User: A tyrosine sits in a loop at this site on the target, a pyridoxamine 5'-phosphate oxidase N-terminal domain-containing protein from the Microgenomates group, and several side chains of an 89-residue minibinder gather around it.

Target: MIKITDQQKRLIEEKAIALATADLNSTPNVVGVACCKVVDDNKILITDNYMNKTRKNLLENKKIAIAVWSRDEKEGYQFKGMAEYLKSGEWKKMVDSDPDNEGLSHKAAVLITVEEIWDLVSPKLLAAK

Starting binder: HRHRRRRRYRNLRYRRYRYRGYNVYEFRFDDDDTVLVIVVSEEGEIIGIGDPESIFKKGVKNPEKLEALLFQRQDLDPENLEAIREIIR

Co-folded model of the target and the binder:
């Protein structure tokens, strides 16, 4: 059972994250994400503000990975899972109303269902579906 | 005065306005819903991305978050990125 901890949630919501995607030919793309929230035990909500290559990947390949870390706090986590790219509905409304997205493009919600959590400081599997 | 040759930007429209001594550029792209707003100081430094009123009301929250937005912006088409660079300079 996947459960994102409060410590992991704090890091995800306070730090910039790296989001990795790939097309169906396994060509990877990595972008920075500023607007990221933990919205359930196993769900992370990302805002698409300026994605282009990343959006194209997500529309054909739902597999993603996220890394977040802090050198000062000696913490780091990797999340793997499946993404839904949503241009309407309740998650899109949440993204649109989030104060952190005020003045940004907030074109879509990217809802991630987390399947694996890895500790990057002492590399080990913390959780799996 | 000689005329500069400028590349035409078919898929990008923009406007520039002043806000509290800053230049604000609002870019719109014909082939997607993206609206990119960049706030630039008189010295040419990008100080924020997003609505200028929101940026100044909130202040600078987290420099790392601004960097992430700048990096995500690089996910745009290279042609559009070059046009943005030329327009802001």
């Amino acid at each position: 059972m996947i459960k994102i901890t409060d410590q992991q949630k704090r890091l995800i919501e306070e730090k910039a994250i790296a989001l990795a995607t790939a097309d169906l030919n396994s060509t990877p793309n990595v972008v920075g994400v500023a607007c990221c929230k933990v919205v359930d035990d196993n769900k992370i909500l990302i805002t698409d503000n300026y994605m282009n290559k990343t959006r194209k990947n997500l529309l054909e390949n739902k597999k993603i990975a996220i890394a977040v870390w802090s050198r000062d706090e000696k913490e780091g986590y990797q999340f793997k899972g499946m993404a839904e790219y949503l241009k309407s509905g309740e998650w899109k409304k949440m993204v649109d109303s989030d104060p952190d997205n005020e003045g940004l493009s907030h074109k879509a919600a990217v809802l991630i269902t987390v399947e694996e959590i890895w500790d990057l400081v002492s590399p080990k599997l913390l959780a799996a579906k | 005065h000689r005329h500069r040759r400028r590349r035409r930007y078919r898929n990008l429209r923009y406007r520039r306005y002043r806000y509290r001594g800053y230049n604000v550029y609002e870019f719109r792209f014909d082939d997607d819903d993206t609206v990119l707003v960049i706030v630039v100081s008189e010295e040419g430094e990008i100080i924020g991305i997003g609505d200028p009123e929101s940026i100044f009301k909130k202040g600078v929250k987290n420099p790392e978050k601004l960097e992430a937005l700048l990096f995500q912006r690089q996910d745009l088409d290279p042609e559009n990125l070059e046009a943005i660079r030329e327009i802001i300079r």

How should I read the results of mutating this binder?

Expert: Every structure and every gain, loss or tie in binding is a computational estimate, not a measurement. The tyrosine is target Y50. Mutations are always in the binder, and each mutant is compared with the parent sequence, the best design so far.

User: What do L36->Y, I49->F and K65->Q do together?

Expert: L36 and I49 rest against target Y50, while K65 hydrogen-bonds to the target backbone at E13 and A34. Predicted affinity decreases. The mutant cannot be placed reliably, so no single cause emerges.

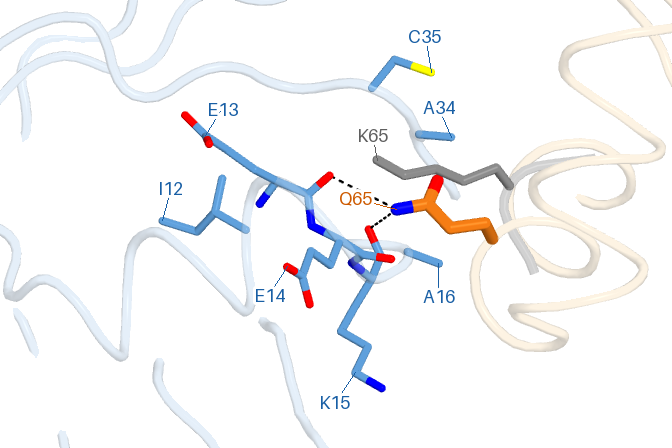
K65->Q near target E13, E14 and A34, with the old side chain gray, the new one orange and target residues blue. Each close-up shows one of several predicted models, with close polar atoms joined by dashes; some don't hold up in repeat predictions, and the text doesn't count them.

User: What about D33->Q, I49->L and K61->M?

Expert: D33 lies against target K107, I49 meets target Y50, and K61 has no lasting partner. Predicted binding is weaker. Q33 only grazes K107, and L49 trades Y50 for a faint touch on target L104; either loss could contribute.

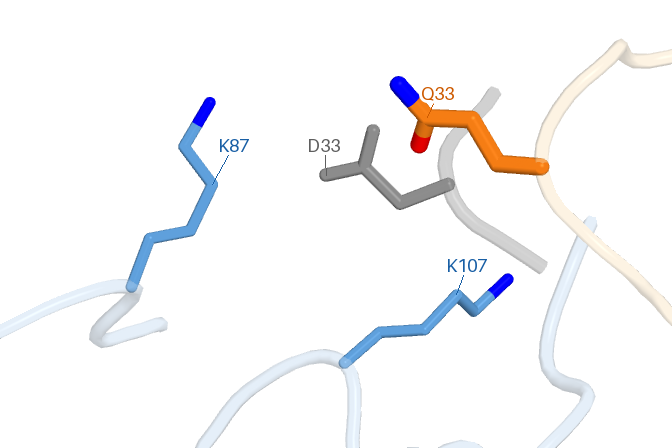
D33->Q beside target K87 and K107.

User: And T34->E alone?

Expert: T34 nestles against target Y50 and K107, hydrogen-bonding to the lysine. The mutation is predicted to be harmful, and the binding pose becomes uncertain. Glutamate could pair with lysine, but may be too long here.

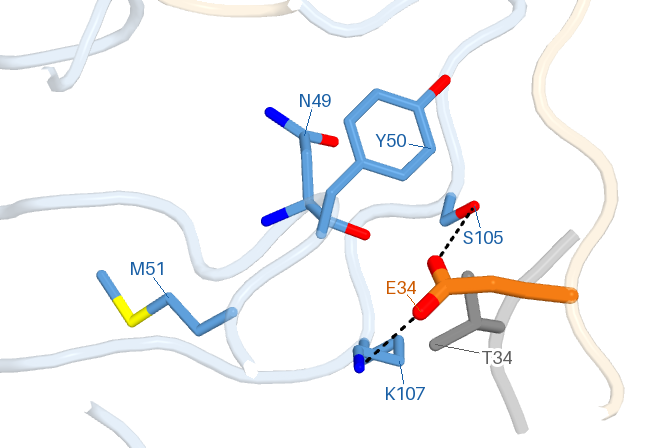
T34->E near target Y50, S105 and K107.

User: What happens with D32->A?

Expert: This loop aspartate just brushes target R55 and K107. Predicted affinity decreases, with no dependable pose. Its negative charge may matter near those positive side chains, even with little direct contact.

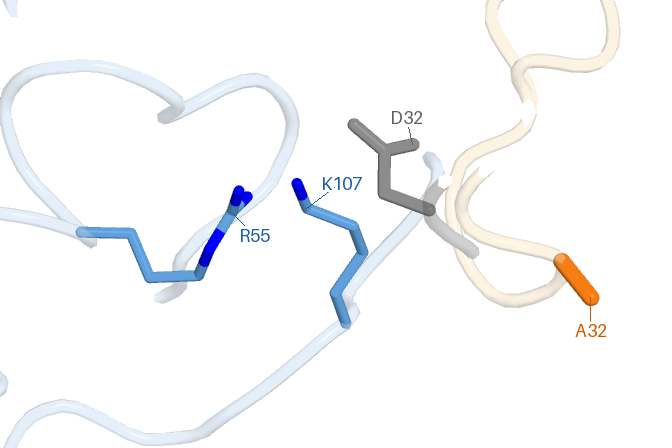
D32->A, overlaid on the parent's pose, near target R55 and K107.

User: How does L69->W fare?

Expert: L69, in helix 2, fits against target A34, Y50 and L104. With tryptophan, predicted binding is weaker. W69 keeps no stable target contact, and binder E64 loses its salt bridge to target K15. The large ring probably cannot fit leucine's space.

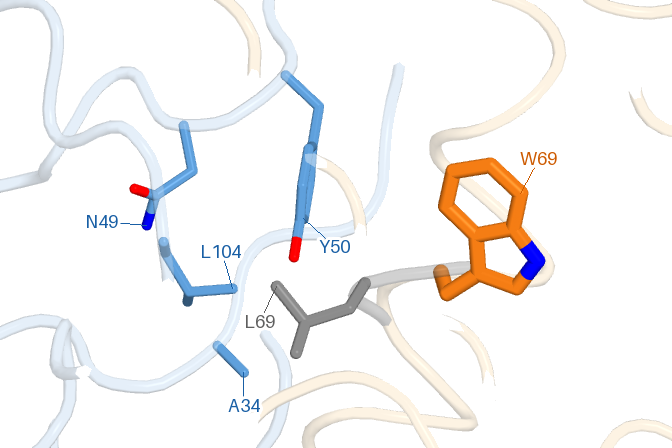
L69->W with target A34, Y50 and L104.

User: What of T34->W, D75->Y and D77->L?

Expert: T34 touches target Y50 and K107. D75 hydrogen-bonds to target N29, T54 and the backbone from N52 to T54, and D77 bonds to target N52. Predicted affinity decreases sharply, leaving no credible pose. Replacing small polar groups with bulky ones plausibly disrupts these bonds.

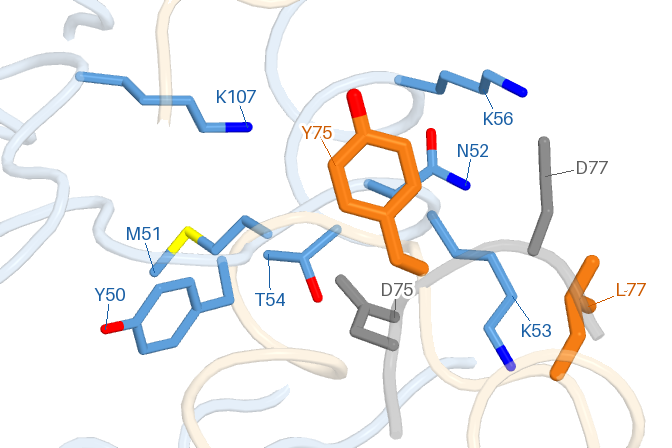
D75->Y and D77->L, overlaid on the parent's pose, near target N52, K53 and T54.

User: And S41->D?

Expert: S41 sits in a loop without a regular target partner. The mutation is predicted to be helpful and enters the parent sequence. D41 has no partner either, so contacts do not explain the gain.

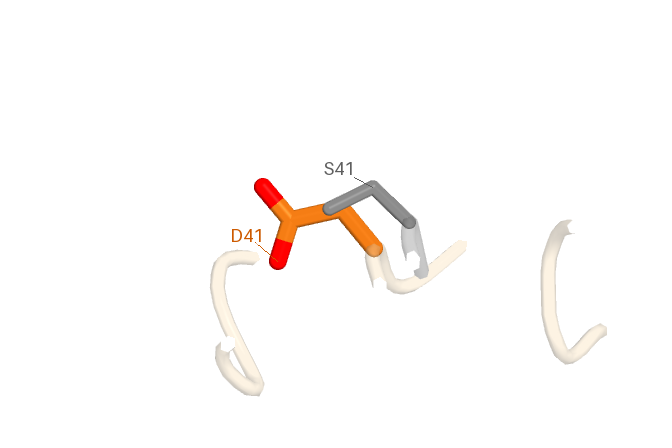
S41->D, with no target residue close enough to draw.

User: What follows from N23->D, G50->A and L76->I?

Expert: N23 makes no lasting contact, G50 skims target G103 and L104, and L76 skims target Y50 and N52. Predicted binding is much weaker, and the pose is unresolved. The loop may need glycine's flexibility, but that mutation is not isolated.

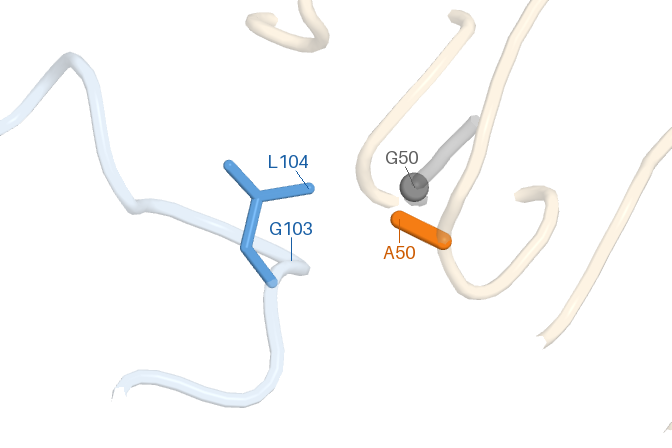
G50->A beside target G103 and L104.

User: How about V35->H, S54->D and D75->Q?

Expert: V35 makes a backbone hydrogen bond with target S105, S54 grazes target E102, and D75 bonds to the target's N52 to T54 stretch. This combination is predicted to be very harmful. No trustworthy pose emerges; repulsion between D54 and E102, or disrupted bonding at binder position 75, might contribute.

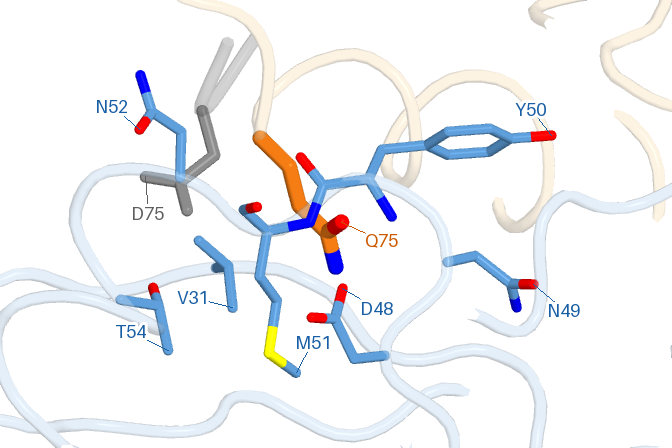
D75->Q, overlaid on the parent's pose, near target M51, N52 and T54.

User: What does K58->R do?

Expert: K58, in helix 1, lightly touches target E102. Predicted affinity is about unchanged, so the parent sequence stays. R58 hydrogen-bonds to the E102 backbone, but binder E64 loses contact with target A16, perhaps offsetting it.

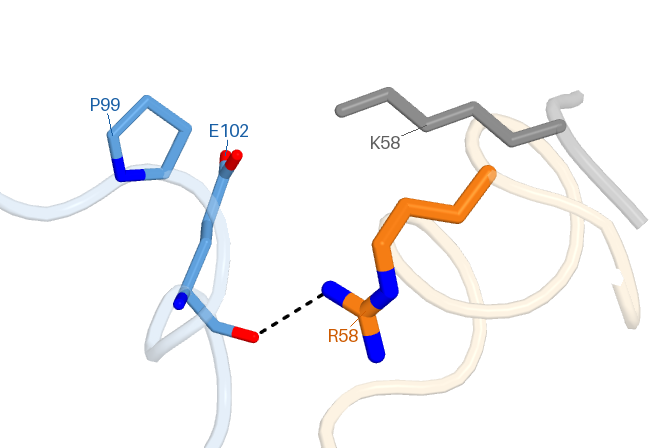
K58->R near target P99 and E102.

User: And S54->A, V60->E and Q72->V?

Expert: S54 brushes target E102, V60 has no stable partner, and Q72 hydrogen-bonds to the target backbone at G32, N49 and Y50. Predicted affinity decreases greatly, and the mutant cannot be positioned with confidence. Valine cannot make glutamine's side-chain bonds, a plausible but unisolated cause.

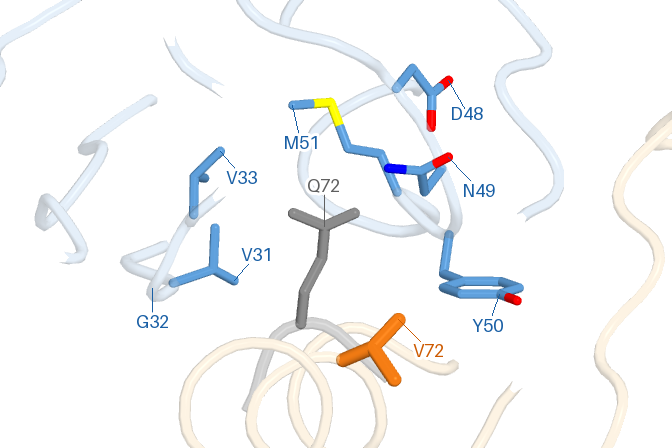
Q72->V among target G32, N49, Y50 and M51.

User: What about S54->A by itself?

Expert: The serine has just that light contact with target E102. Predicted binding is weaker, although A54 sits more closely against E102, so the lost hydroxyl may matter. The drop is smaller than the previous mutant's, suggesting that V60->E, Q72->V or both added harm.

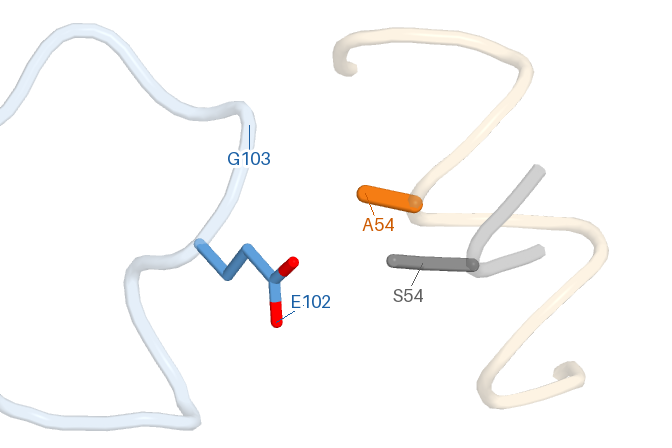
S54->A beside target E102 and G103.

User: What comes of K58->R, V60->Q and R73->L?

Expert: K58 grazes target E102, V60 has no regular contact, and R73 grazes target Y50. Predicted affinity increases, and all three are carried forward. R58 bonds to the target P99 backbone, Q60 remains unengaged, and both L73 and L76 now lean on Y50. Since K58->R alone was neutral, hydrophobic cover for the tyrosine is an attractive explanation, though R73->L is not isolated.

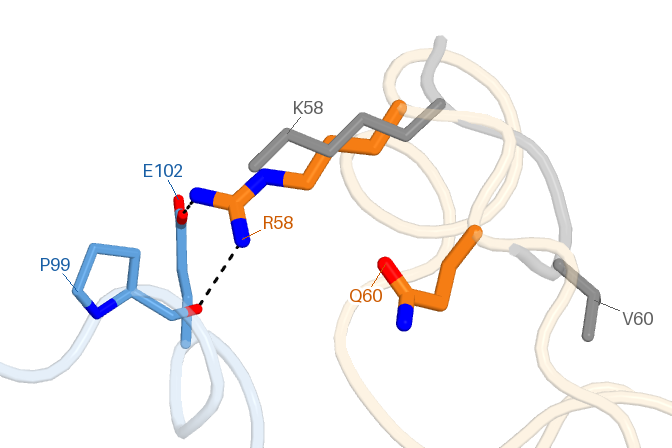
K58->R and V60->Q, with target P99 and E102.

User: And V24->A, I55->A and G59->A?

Expert: V24 in strand 2, and I55 and G59 in helix 1, all lack persistent target contacts. Predicted binding is stronger, making this the parent sequence. The alanines also stay clear of the target, but binder D51 gains a backbone hydrogen bond with target G103 while some other contacts fade. A subtle adjustment of the binder's fold may be responsible.

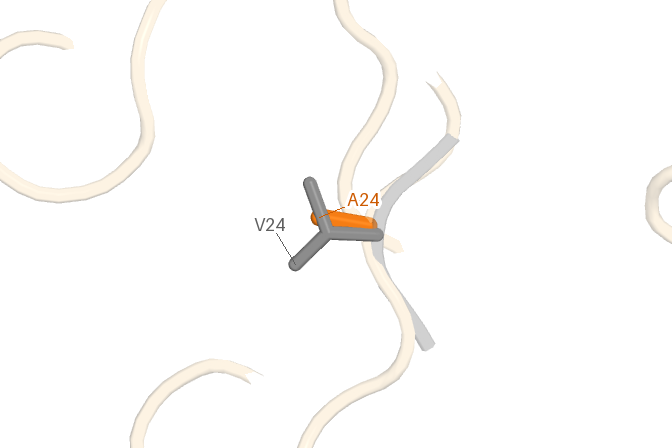
V24->A, with no target residue within drawing range.

User: How does F71->A do?

Expert: F71, in helix 2, covers target V30, V31 and G32. The mutation is predicted to be harmless but is not kept. A71 retains only a faint touch on G32, and binder D32 loses its salt bridge to target K107. The ring therefore seems dispensable.

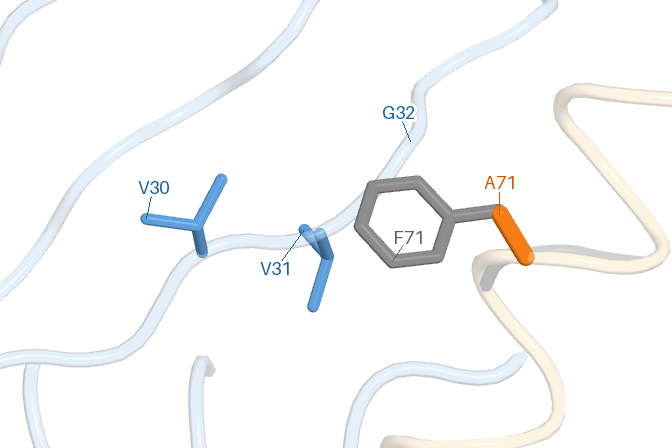
F71->A against target V30, V31 and G32.

User: What about D75->Y alone?

Expert: D75 hydrogen-bonds to target N29, T54 and the backbone from N52 to T54. Predicted affinity decreases steeply. Y75 merely brushes N52, and binder Q72 loses its bonds to target N49 and Y50. A compact carboxylate can accept several hydrogen bonds in a tight loop, which tyrosine probably cannot enter.

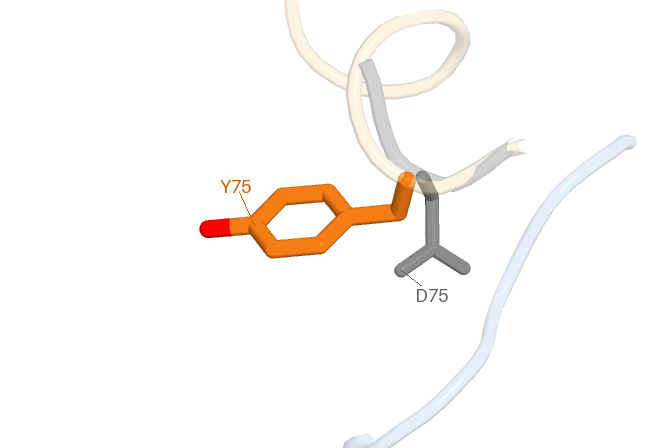
D75->Y, with the old binder overlaid on the new pose and no target residue close enough to draw.

User: And L36->I, G50->D and D75->E?

Expert: L36 rests on target Y50, G50 skims target Y50, G103 and L104, and D75 holds its hydrogen-bond network. Predicted binding is far weaker, without a reliable pose. Glutamate keeps the charge but may overreach, although the other mutations could also be responsible.

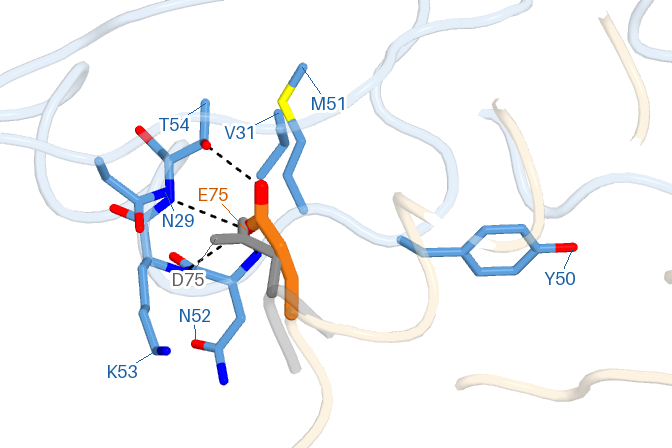
D75->E near target N29, N52, K53 and T54.

User: What does F71->P do?

Expert: F71 lies across target V30 to G32. Proline is predicted to be very harmful. P71 hardly reaches V31, and binder R58 and N62 lose bonds to the backbone of target D100 and E14. Because alanine is tolerated, distortion of helix 2 is a likelier cause than losing the ring.

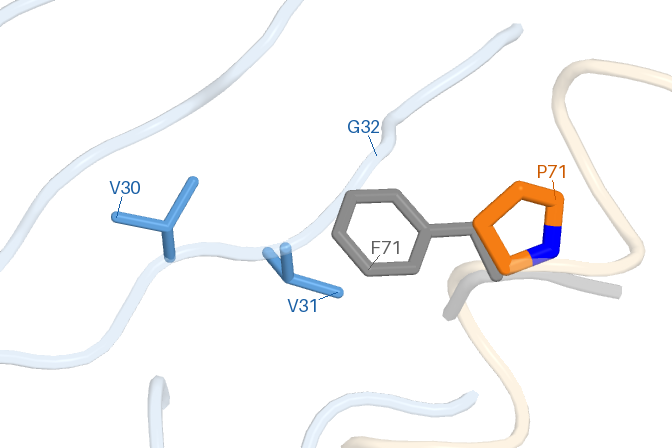
F71->P against target V30, V31 and G32.

User: And D33->A?

Expert: D33 now only skims target K87, S105 and K107. Predicted affinity holds about steady, and the parent sequence is retained. A33 still brushes S105 and K107, suggesting this carboxylate contributes little here.

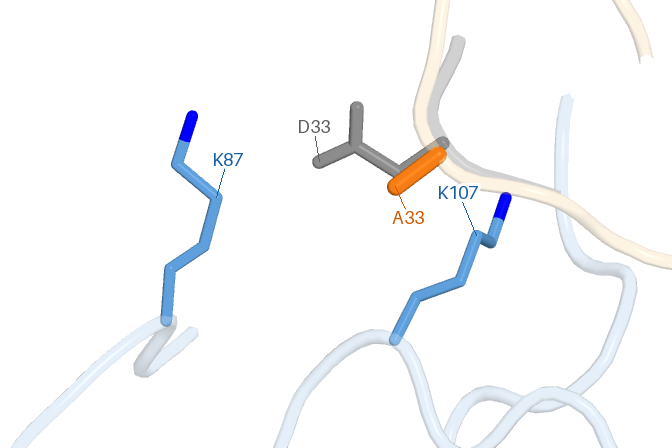
D33->A near target K87 and K107.

User: Which design is best overall, and what does this target want?

Expert: The best carries V24->A, S41->D, I55->A, K58->R, G59->A, V60->Q and R73->L. Its predicted binding is much stronger than the starting binder's, and its interface is confidently modelled.

Final binder: HRHRRRRRYRNLRYRRYRYRGYNAYEFRFDDDDTVLVIVVDEEGEIIGIGDPESAFKRAQKNPEKLEALLFQLQDLDPENLEAIREIIR

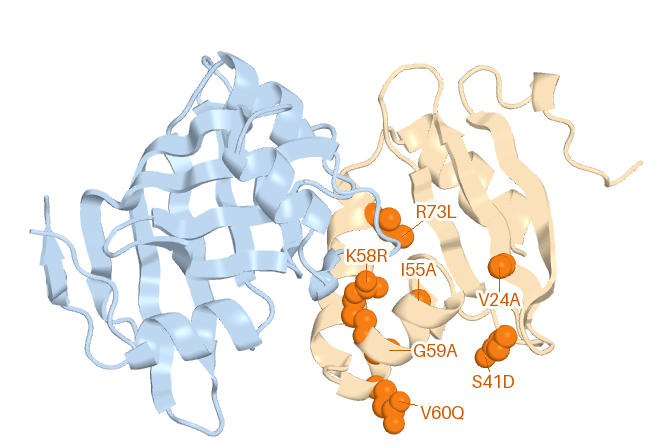
The final complex, with the target pale blue, the binder pale orange and side chains that differ from the start as orange spheres.

The predictions favor an intact helix 2, presenting a short, acidic D75 to the target's N52 to T54 stretch and the amide of Q72 to the target backbone around Y50. They favor aliphatic side chains surrounding that tyrosine, from binder L36, I49, L69, L73 and L76, although only L69 is tested alone.

At the edges, they favor small polar residues at binder T34 and S54, and an acidic D32 near target K107. Binder R58 and K65 supply basic side chains that bond to the target backbone. Binder positions 33 and 71 tolerate alanine, and positions away from the interface can also help.

The predictions argue against bulky aromatics at binder positions 69 and 75, proline at 71, glutamate at 34, and alanine at 32 or 54. Replacing binder G50 or Q72 also looks risky, though that evidence comes only from combined mutations.